# Fitting an antibody to UPF0102 protein FMM68_12145

How does a binder cover greasy side chains when charges and exposed backbone lie right beside them? This site on the Clostridia UPF0102 protein FMM68_12145, spread over a helix, strands and loops, poses that problem for an antibody Fv. All structures and binding outcomes here are computed, not measured.

Target: MDTKQIGEFGERAAGKYLADKGYRIIRYNFRLKMGEVDIIAQKDSCIVFVEVKTRKNNLFGEPSEYVNRNKQMRIRKAAACYTDIINNDVRFDVIEVFYEQRGAEMAVKKINHIENAF

Starting Fv: VH: QVQLVQSGAEVKKPGASVKVSCKASGYTFTSYNIHWVRQAPGQGLEWMGTINAYNGETNYAQKFQGRVSMTRDTSTSTVYMELSSLRYEDTAVYYCARDLRFALSDDPEEREKERDYWGQGTLVTVSS VL: QSVLTQPASVSGSPGQSITISCTGTSSDDIIIELLSWYQQHPGKAPKLMIYEASERPSGVSSRFSGSKSGNTASLTISGLQAEDEADYYCFSRTSSGLYVFGGGTKLTVL

Predicted complex (target, then binder):
Amino acid sequence: MDTKQIGEFGERAAGKYLADKGYRIIRYNFRLKMGEVDIIAQKDSCIVFVEVKTRKNNLFGEPSEYVNRNKQMRIRKAAACYTDIINNDVRFDVIEVFYEQRGAEMAVKKINHIENAF
Amino acid sequence: QVQLVQSGAEVKKPGASVKVSCKASGYTFTSYNIHWVRQAPGQGLEWMGTINAYNGETNYAQKFQGRVSMTRDTSTSTVYMELSSLRYEDTAVYYCARDLRFALSDDPEEREKERDYWGQGTLVTVSS
Amino acid sequence: QSVLTQPASVSGSPGQSITISCTGTSSDDIIIELLSWYQQHPGKAPKLMIYEASERPSGVSSRFSGSKSGNTASLTISGLQAEDEADYYCFSRTSSGLYVFGGGTKLTVL
Repeated sequence: MDTKQIGEFGERAAGKYLADKGYRIIRYNFRLKMGEVDIIAQKDSCIVFVEVKTRKNNLFGEPSEYVNRNKQMRIRKAAACYTDIINNDVRFDVIEVFYEQRGAEMAVKKINHIENAF
Repeated sequence: QVQLVQSGAEVKKPGASVKVSCKASGYTFTSYNIHWVRQAPGQGLEWMGTINAYNGETNYAQKFQGRVSMTRDTSTSTVYMELSSLRYEDTAVYYCARDLRFALSDDPEEREKERDYWGQGTLVTVSS
Repeated sequence: QSVLTQPASVSGSPGQSITISCTGTSSDDIIIELLSWYQQHPGKAPKLMIYEASERPSGVSSRFSGSKSGNTASLTISGLQAEDEADYYCFSRTSSGLYVFGGGTKLTVL
């Protein structure tokens, strides 16, 4: 599994998690020259911009990684291109997908959803 | 089924104002922005501004800043464009056009619904 | 101020392919990824042919394709037909939420 395949697995898992929680998935991988958003979703009147972090099954004690300031700015720039047309309440979330390798397959071990992460 | 129906042609004198209406039907009015676009005789398309039908926020082209006002009435699903201090060069056909919301969606069913909708156009003639 | 530049006219014969370009200036903040192409026949409202630089709306012939490279978007029409004779406009937004049309390209089918 290369980095792209791992990222795609994490995004699909995060999208399924959000859908199961009643979110409508609007778009995956909204990418512009100035920034990008992994998932755009909606729940009620709130548009949620999601950064997905896909991590191999952690050994004990590994901390969650915050989205650094440069990445936050890129996400906000891309989100602004979306939200300038439609003015809903907006939220920036992080979803951490922890996976484990089972032979040639990957399995979701845990999902950590951080609402209003930044 | 989606329709944008504009008010009728108008003849105005220089210095007057005109207010063009655009009534939307066949979709959830507050889910889409509306553009106003004009075209003078023999000329290209010119974007005037956009209104957010949900909250009424507007963005205007700098050329029209101070002369244009866009509003909406959610109870009648209608947007309005008012252009003041009219000049001869404001003679044009004025269009309302629905922006693409689902253009940003990956859902194949929603992308299949992606299409533009334009009003029929409103000719505004400025003459003395 | 953001500008989208198109050639004033393009011509081709029936069955040929032609390409219309649309270029933002190097100093503008035009978002090429969100660029649309509109077709307009005389006396008619414009019709969307391409959105997001390369996507075709339902009901638009596959003879129309869009692409982008750097600050230039391109509309390609293959298998030219007489009804393709029209004006073509590119249209995009800026990062600040403004929009701009290109100056338009008259396509003549000879």

H: and L: mark the binder's heavy and light chains, and target residues have no prefix. Numbering is sequential along each chain. Each mutant is built on and compared with the template, the best design so far.

## H:Tyr54Lys + H:Asp99Leu

H:Tyr54 in CDR-H2 rests against Asn87, while H:Asp99 in CDR-H3 has no lasting target contact. Is this mutant at least as good as the start?

Yes, it is predicted to surpass it, and becomes the template. Lysine keeps the Asn87 contact and leucine grazes Ile85. The pose shifts, and CDR-H1 gains hydrogen bonds to Asp84 and Asn87. Removing a charge near Ile85 may help, though neither swap is tested alone.

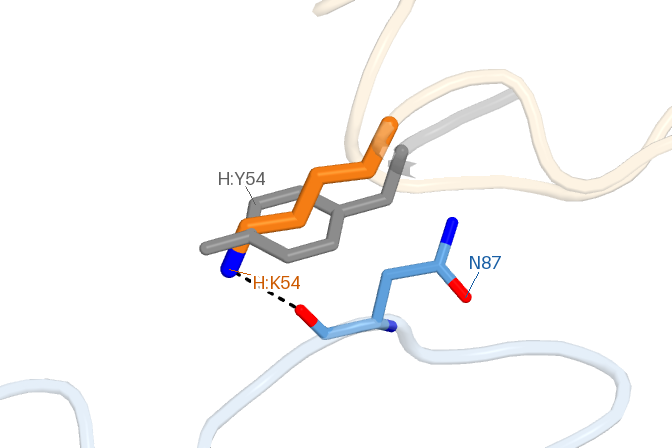
H:Tyr54Lys beside Asn87, with the old binder laid onto the new pose (old side chain gray, new orange, target blue). The close-ups each come from a single predicted structure, whose polar contacts are dashed; some don't hold up in repeat predictions, and the text doesn't count them.

## L:Asp29Gly + L:Glu33Asp

In CDR-L1, L:Asp29 has no steady target partner, while L:Glu33 touches Leu32 and Lys33 and hydrogen-bonds to the latter's backbone. Where does this mutant stand?

Behind the template, by prediction. Aspartate keeps the hydrogen bond but stops packing against Lys33, and L:Ile31 loses Leu32. Shorter reach or glycine's flexibility could loosen the loop.

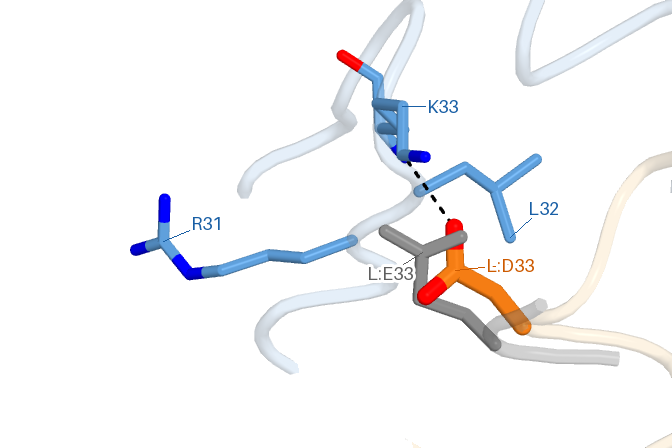
L:Glu33Asp with Arg31, Leu32 and Lys33.

## H:Tyr32Phe + H:Lys54Arg

H:Tyr32 in CDR-H1 brushes Ile85 and Asn87, and H:Lys54 lies against Asn87. Do these swaps diminish binding?

No, predicted binding is about the same, and the template stays. Phenylalanine meets Ile86, both new residues hydrogen-bond with Asn87, and arginine forms a salt bridge with Asp89. The extra contacts bring no evident gain.

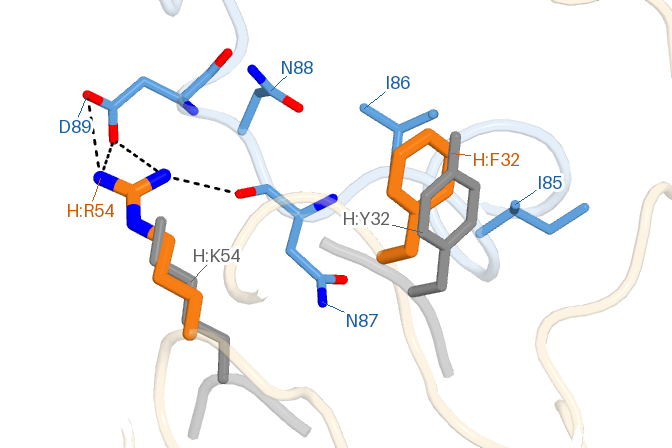
H:Tyr32Phe + H:Lys54Arg along the stretch from Ile85 to Asp89.

## H:Arg101Ile + H:Phe102Val

In CDR-H3, H:Arg101 leans on Ile85, and H:Phe102 contacts Phe30, Cys81, Tyr82 and Ile85. Would these swaps be an upgrade?

Yes, a predicted upgrade, and both carry forward. Isoleucine keeps Ile85, valine gives up only Cys81, and hydrogen bonds to Arg24, Thr83 and Asp84 appear elsewhere. Smaller nonpolar side chains may let their neighbors settle closer.

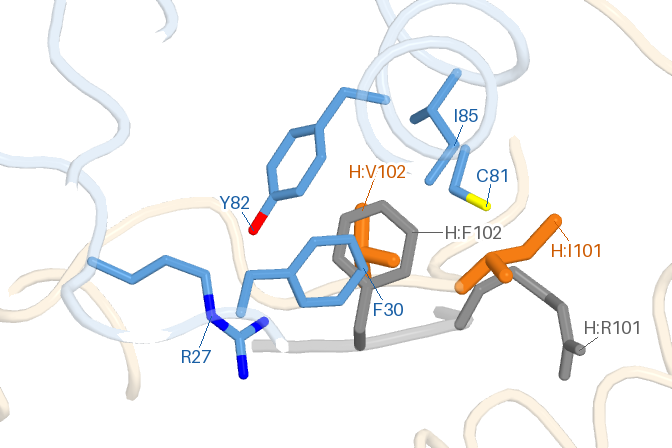
H:Arg101Ile + H:Phe102Val with Phe30, Cys81, Tyr82 and Ile85.

## H:Leu99Phe + H:Ile101Thr

H:Leu99 skims Ile85, while H:Ile101 sits against it. Does this mutant clear the template's bar?

Yes, it exceeds it in the model and takes its place. Phenylalanine only grazes Ile85, and threonine lightly touches Cys81 and Ile85. H:Asp106 gains contact with Arg27, but the recent bonds to Thr83 and Asp84 disappear. These contacts do not explain the improvement.

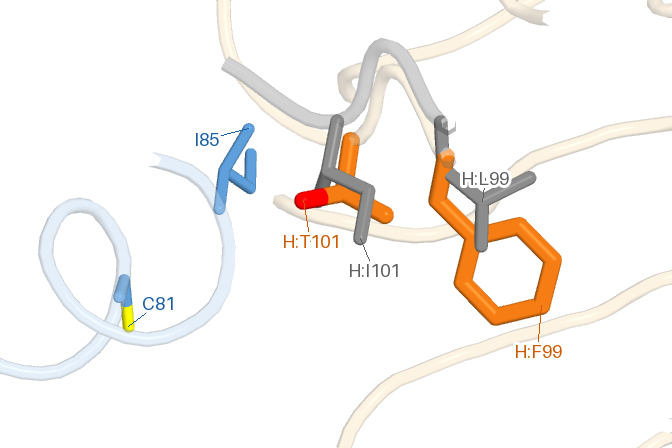
H:Leu99Phe + H:Ile101Thr near Cys81 and Ile85.

## H:Asp106Ser

H:Asp106 in CDR-H3 lies against Arg27 and hydrogen-bonds to the backbones of Ile26 and Tyr28. Where does serine place the design?

Ahead in predicted binding, making this the new template. Serine bonds to the Ile25 backbone instead, while H:Leu104 and H:Ser105 gain hydrogen bonds to Arg24. A small, neutral residue probably lets the loop lie more comfortably along this strand.

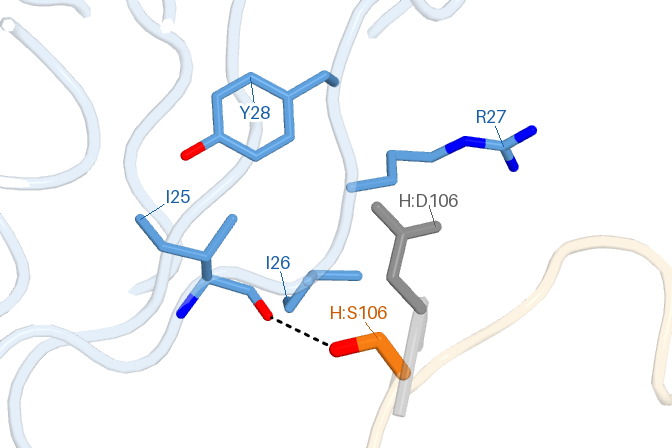
H:Asp106Ser beside Ile25, Ile26, Arg27 and Tyr28.

## H:Val102Phe

H:Val102 contacts Phe30, Tyr82 and Ile85. Is binding diminished when phenylalanine returns?

Yes, predicted binding drops sharply, so valine stays. The ring touches Cys81 and Tyr82 but misses Phe30 and Ile85, and its neighbors lose backbone hydrogen bonds to Tyr82 and Arg24. This lone swap suggests that the ring is too bulky for the loop as it now sits.

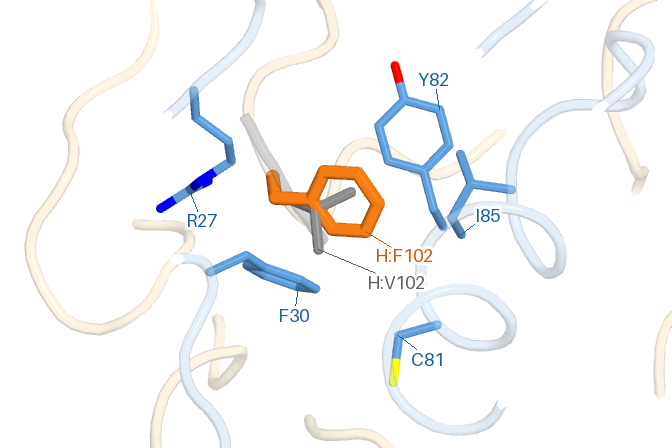
H:Val102Phe with Phe30, Cys81, Tyr82 and Ile85.

## H:Ser31Leu + H:Leu104Ala

H:Ser31 in CDR-H1 pairs backbone to backbone with Asn87. H:Leu104 in CDR-H3 covers Tyr82, Ile85 and Ile86, and its backbone bonds to Arg24. Would swapping both improve binding?

No, the model calls it a downgrade. The Asn87 bond survives, but alanine merely brushes Arg24, Ile26 and Tyr82. Lost hydrophobic packing is a likely cause, although H:Leu31 may contribute.

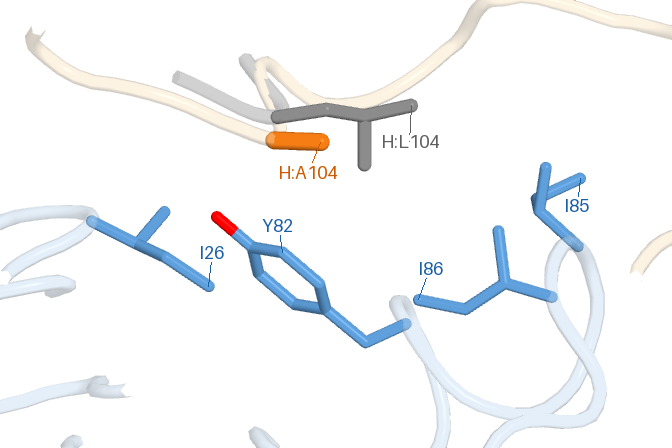
H:Leu104Ala with Ile26, Tyr82, Ile85 and Ile86.

## H:Ala103Gly + H:Ser105Leu

In CDR-H3, the H:Ala103 backbone hydrogen-bonds to Tyr82, and H:Ser105 bonds to Arg24. Does this mutant at least match the template?

No, it is predicted to fall short. Glycine preserves the Tyr82 bond, but leucine only skims Arg24 and Ile26. The missing hydroxyl or a floppier backbone may outweigh the packing gained nearby against Cys81 and Ile26.

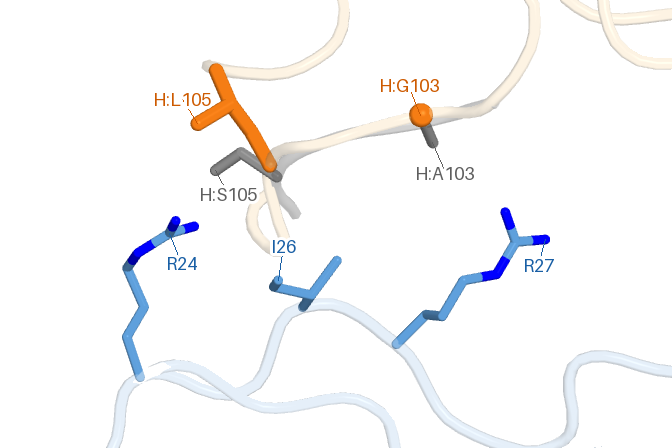
H:Ala103Gly + H:Ser105Leu with Arg24, Ile26 and Arg27.

## L:Arg93Leu

L:Arg93 in CDR-L3 stretches across Ala80, Cys81 and Asp84, forming a salt bridge with the last. How does leucine compare?

It is computed to be level with the template, which stays. Leucine retains only Cys81, while H:Glu110 gains a salt bridge with Arg24 and H:Ser106 adds contacts with Ile25. Those gains may offset the losses.

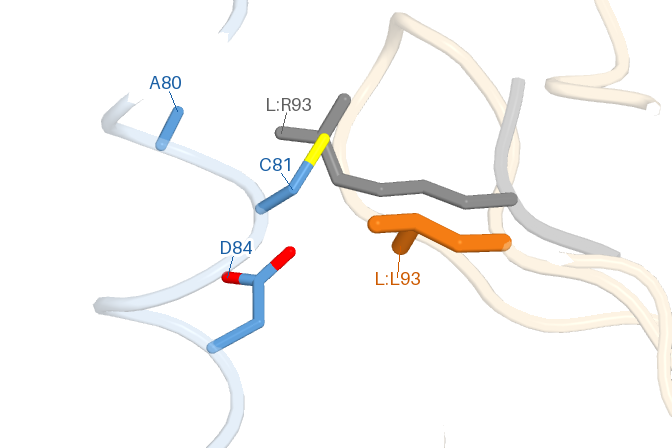
L:Arg93Leu beside Ala80, Cys81 and Asp84.

## H:Phe99Glu + L:Glu33Trp

H:Phe99 grazes Ile85, while L:Glu33 touches Leu32 and bonds to the Lys33 backbone. Does this mutant weaken binding?

Yes, severely in the prediction. The model finds no reliable pose, so the new contacts are unknown. A charge near Ile85 or a bulky ring replacing a hydrogen-bond acceptor could be responsible.

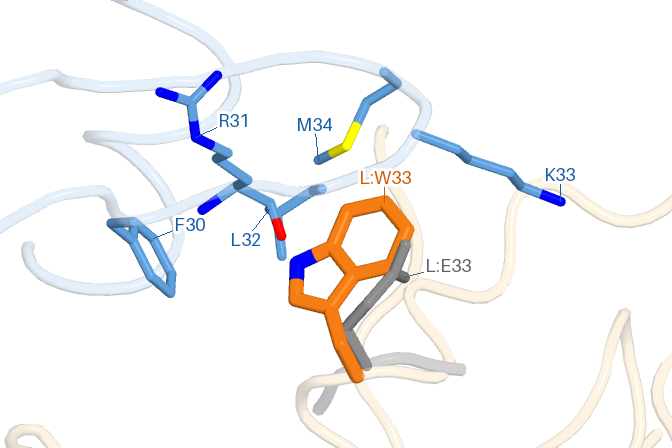
L:Glu33Trp near Phe30 through Met34, with the mutant laid onto the template's pose.

## L:Leu34Phe + L:Gly97Glu

L:Leu34 in CDR-L1 sits among Phe30, Leu32 and Cys81, and L:Gly97 in CDR-L3 just reaches Asp84. Would this pair be a step up?

No, it is a large predicted step down. Phenylalanine keeps all three partners, but glutamate brings its negative charge close to Asp84, and packing is lost elsewhere. Repulsion is plausible, though crowding by the ring cannot be excluded.

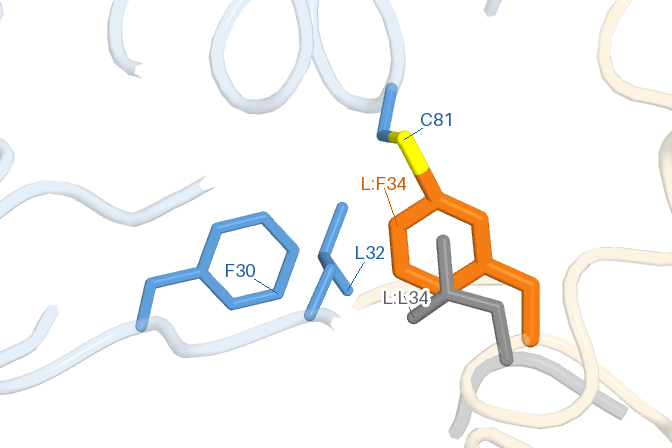
L:Leu34Phe among Phe30, Leu32 and Cys81.

## H:Phe99Tyr + L:Leu34Thr

H:Phe99 lightly touches Ile85, and L:Leu34 spans Phe30, Leu32 and Cys81. Does this mutant measure up to the template?

No, its modelled binding is weaker. Tyrosine still brushes Ile85, but threonine keeps only Cys81, and CDR-H3 rearranges its hydrogen bonds. Threonine may be too small and polar for this patch, although its effect is not isolated.

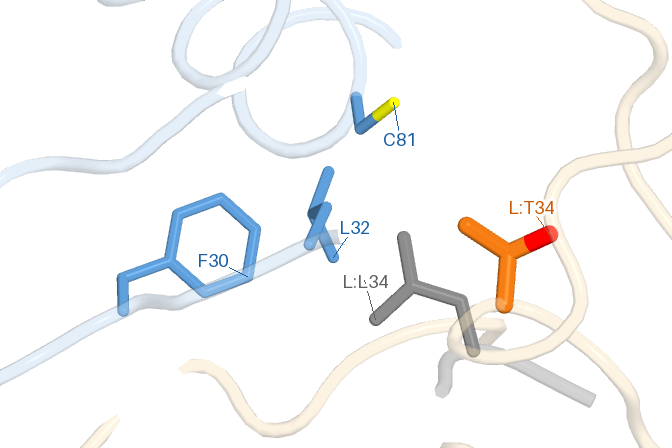
L:Leu34Thr with Phe30, Leu32 and Cys81.

## L:Ile31Leu + L:Ser95Lys

L:Ile31 in CDR-L1 rests on Leu32 and Met34, while L:Ser95 in CDR-L3 has no steady target contact. Where does this mutant land?

About even in predicted binding, so the template is unchanged. Both new side chains lie against Lys33 and Met34, and the L:Ile30 backbone bonds to Lys33. Giving up one Leu32 contact for these looks like a fair trade.

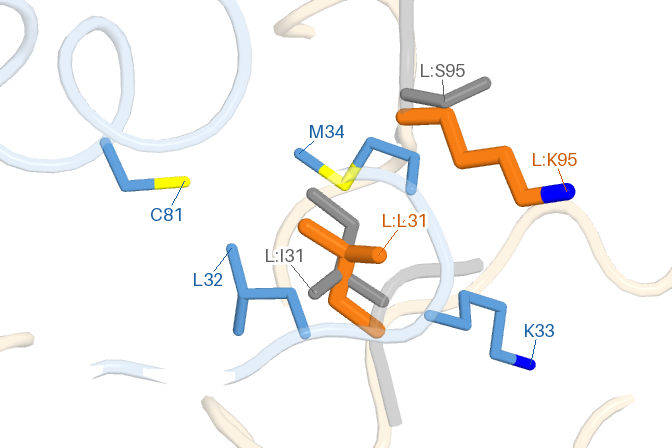
L:Ile31Leu + L:Ser95Lys near Leu32, Lys33 and Met34.

## What this target wants

The best design carries H:Tyr54Lys + H:Asp99Phe + H:Arg101Thr + H:Phe102Val + H:Asp106Ser and is predicted to bind far better than the start.

Final Fv: VH: QVQLVQSGAEVKKPGASVKVSCKASGYTFTSYNIHWVRQAPGQGLEWMGTINAKNGETNYAQKFQGRVSMTRDTSTSTVYMELSSLRYEDTAVYYCARFLTVALSSDPEEREKERDYWGQGTLVTVSS VL: QSVLTQPASVSGSPGQSITISCTGTSSDDIIIELLSWYQQHPGKAPKLMIYEASERPSGVSSRFSGSKSGNTASLTISGLQAEDEADYYCFSRTSSGLYVFGGGTKLTVL

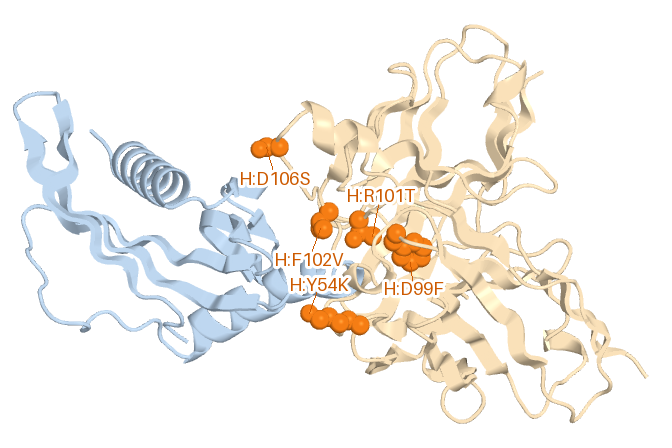
The final complex, with the target pale blue, the binder pale orange and changed side chains as orange spheres.

The predictions favor a hydrophobic center of moderate size: H:Val102 against Phe30, Tyr82 and Ile85, H:Leu104 over Tyr82, Ile85 and Ile86, and L:Leu34 among Phe30, Leu32 and Cys81. Around it they favor hydrogen bonds, with small serines at H:105 and H:106 facing Arg24 and Ile25, CDR-H1 following Thr83 through Asn87, and L:Glu33 reaching the Lys33 backbone. Single swaps support H:Val102 and H:Ser106, while the rest is less certain.

Individual salt bridges seem negotiable, since H:54 accepts lysine or arginine and L:93 tolerates leucine. The predictions argue clearly against phenylalanine at H:102. Paired swaps also caution against acids at H:99 or L:97, against shrinking H:Leu104, and against either a ring or a small polar side chain at L:34.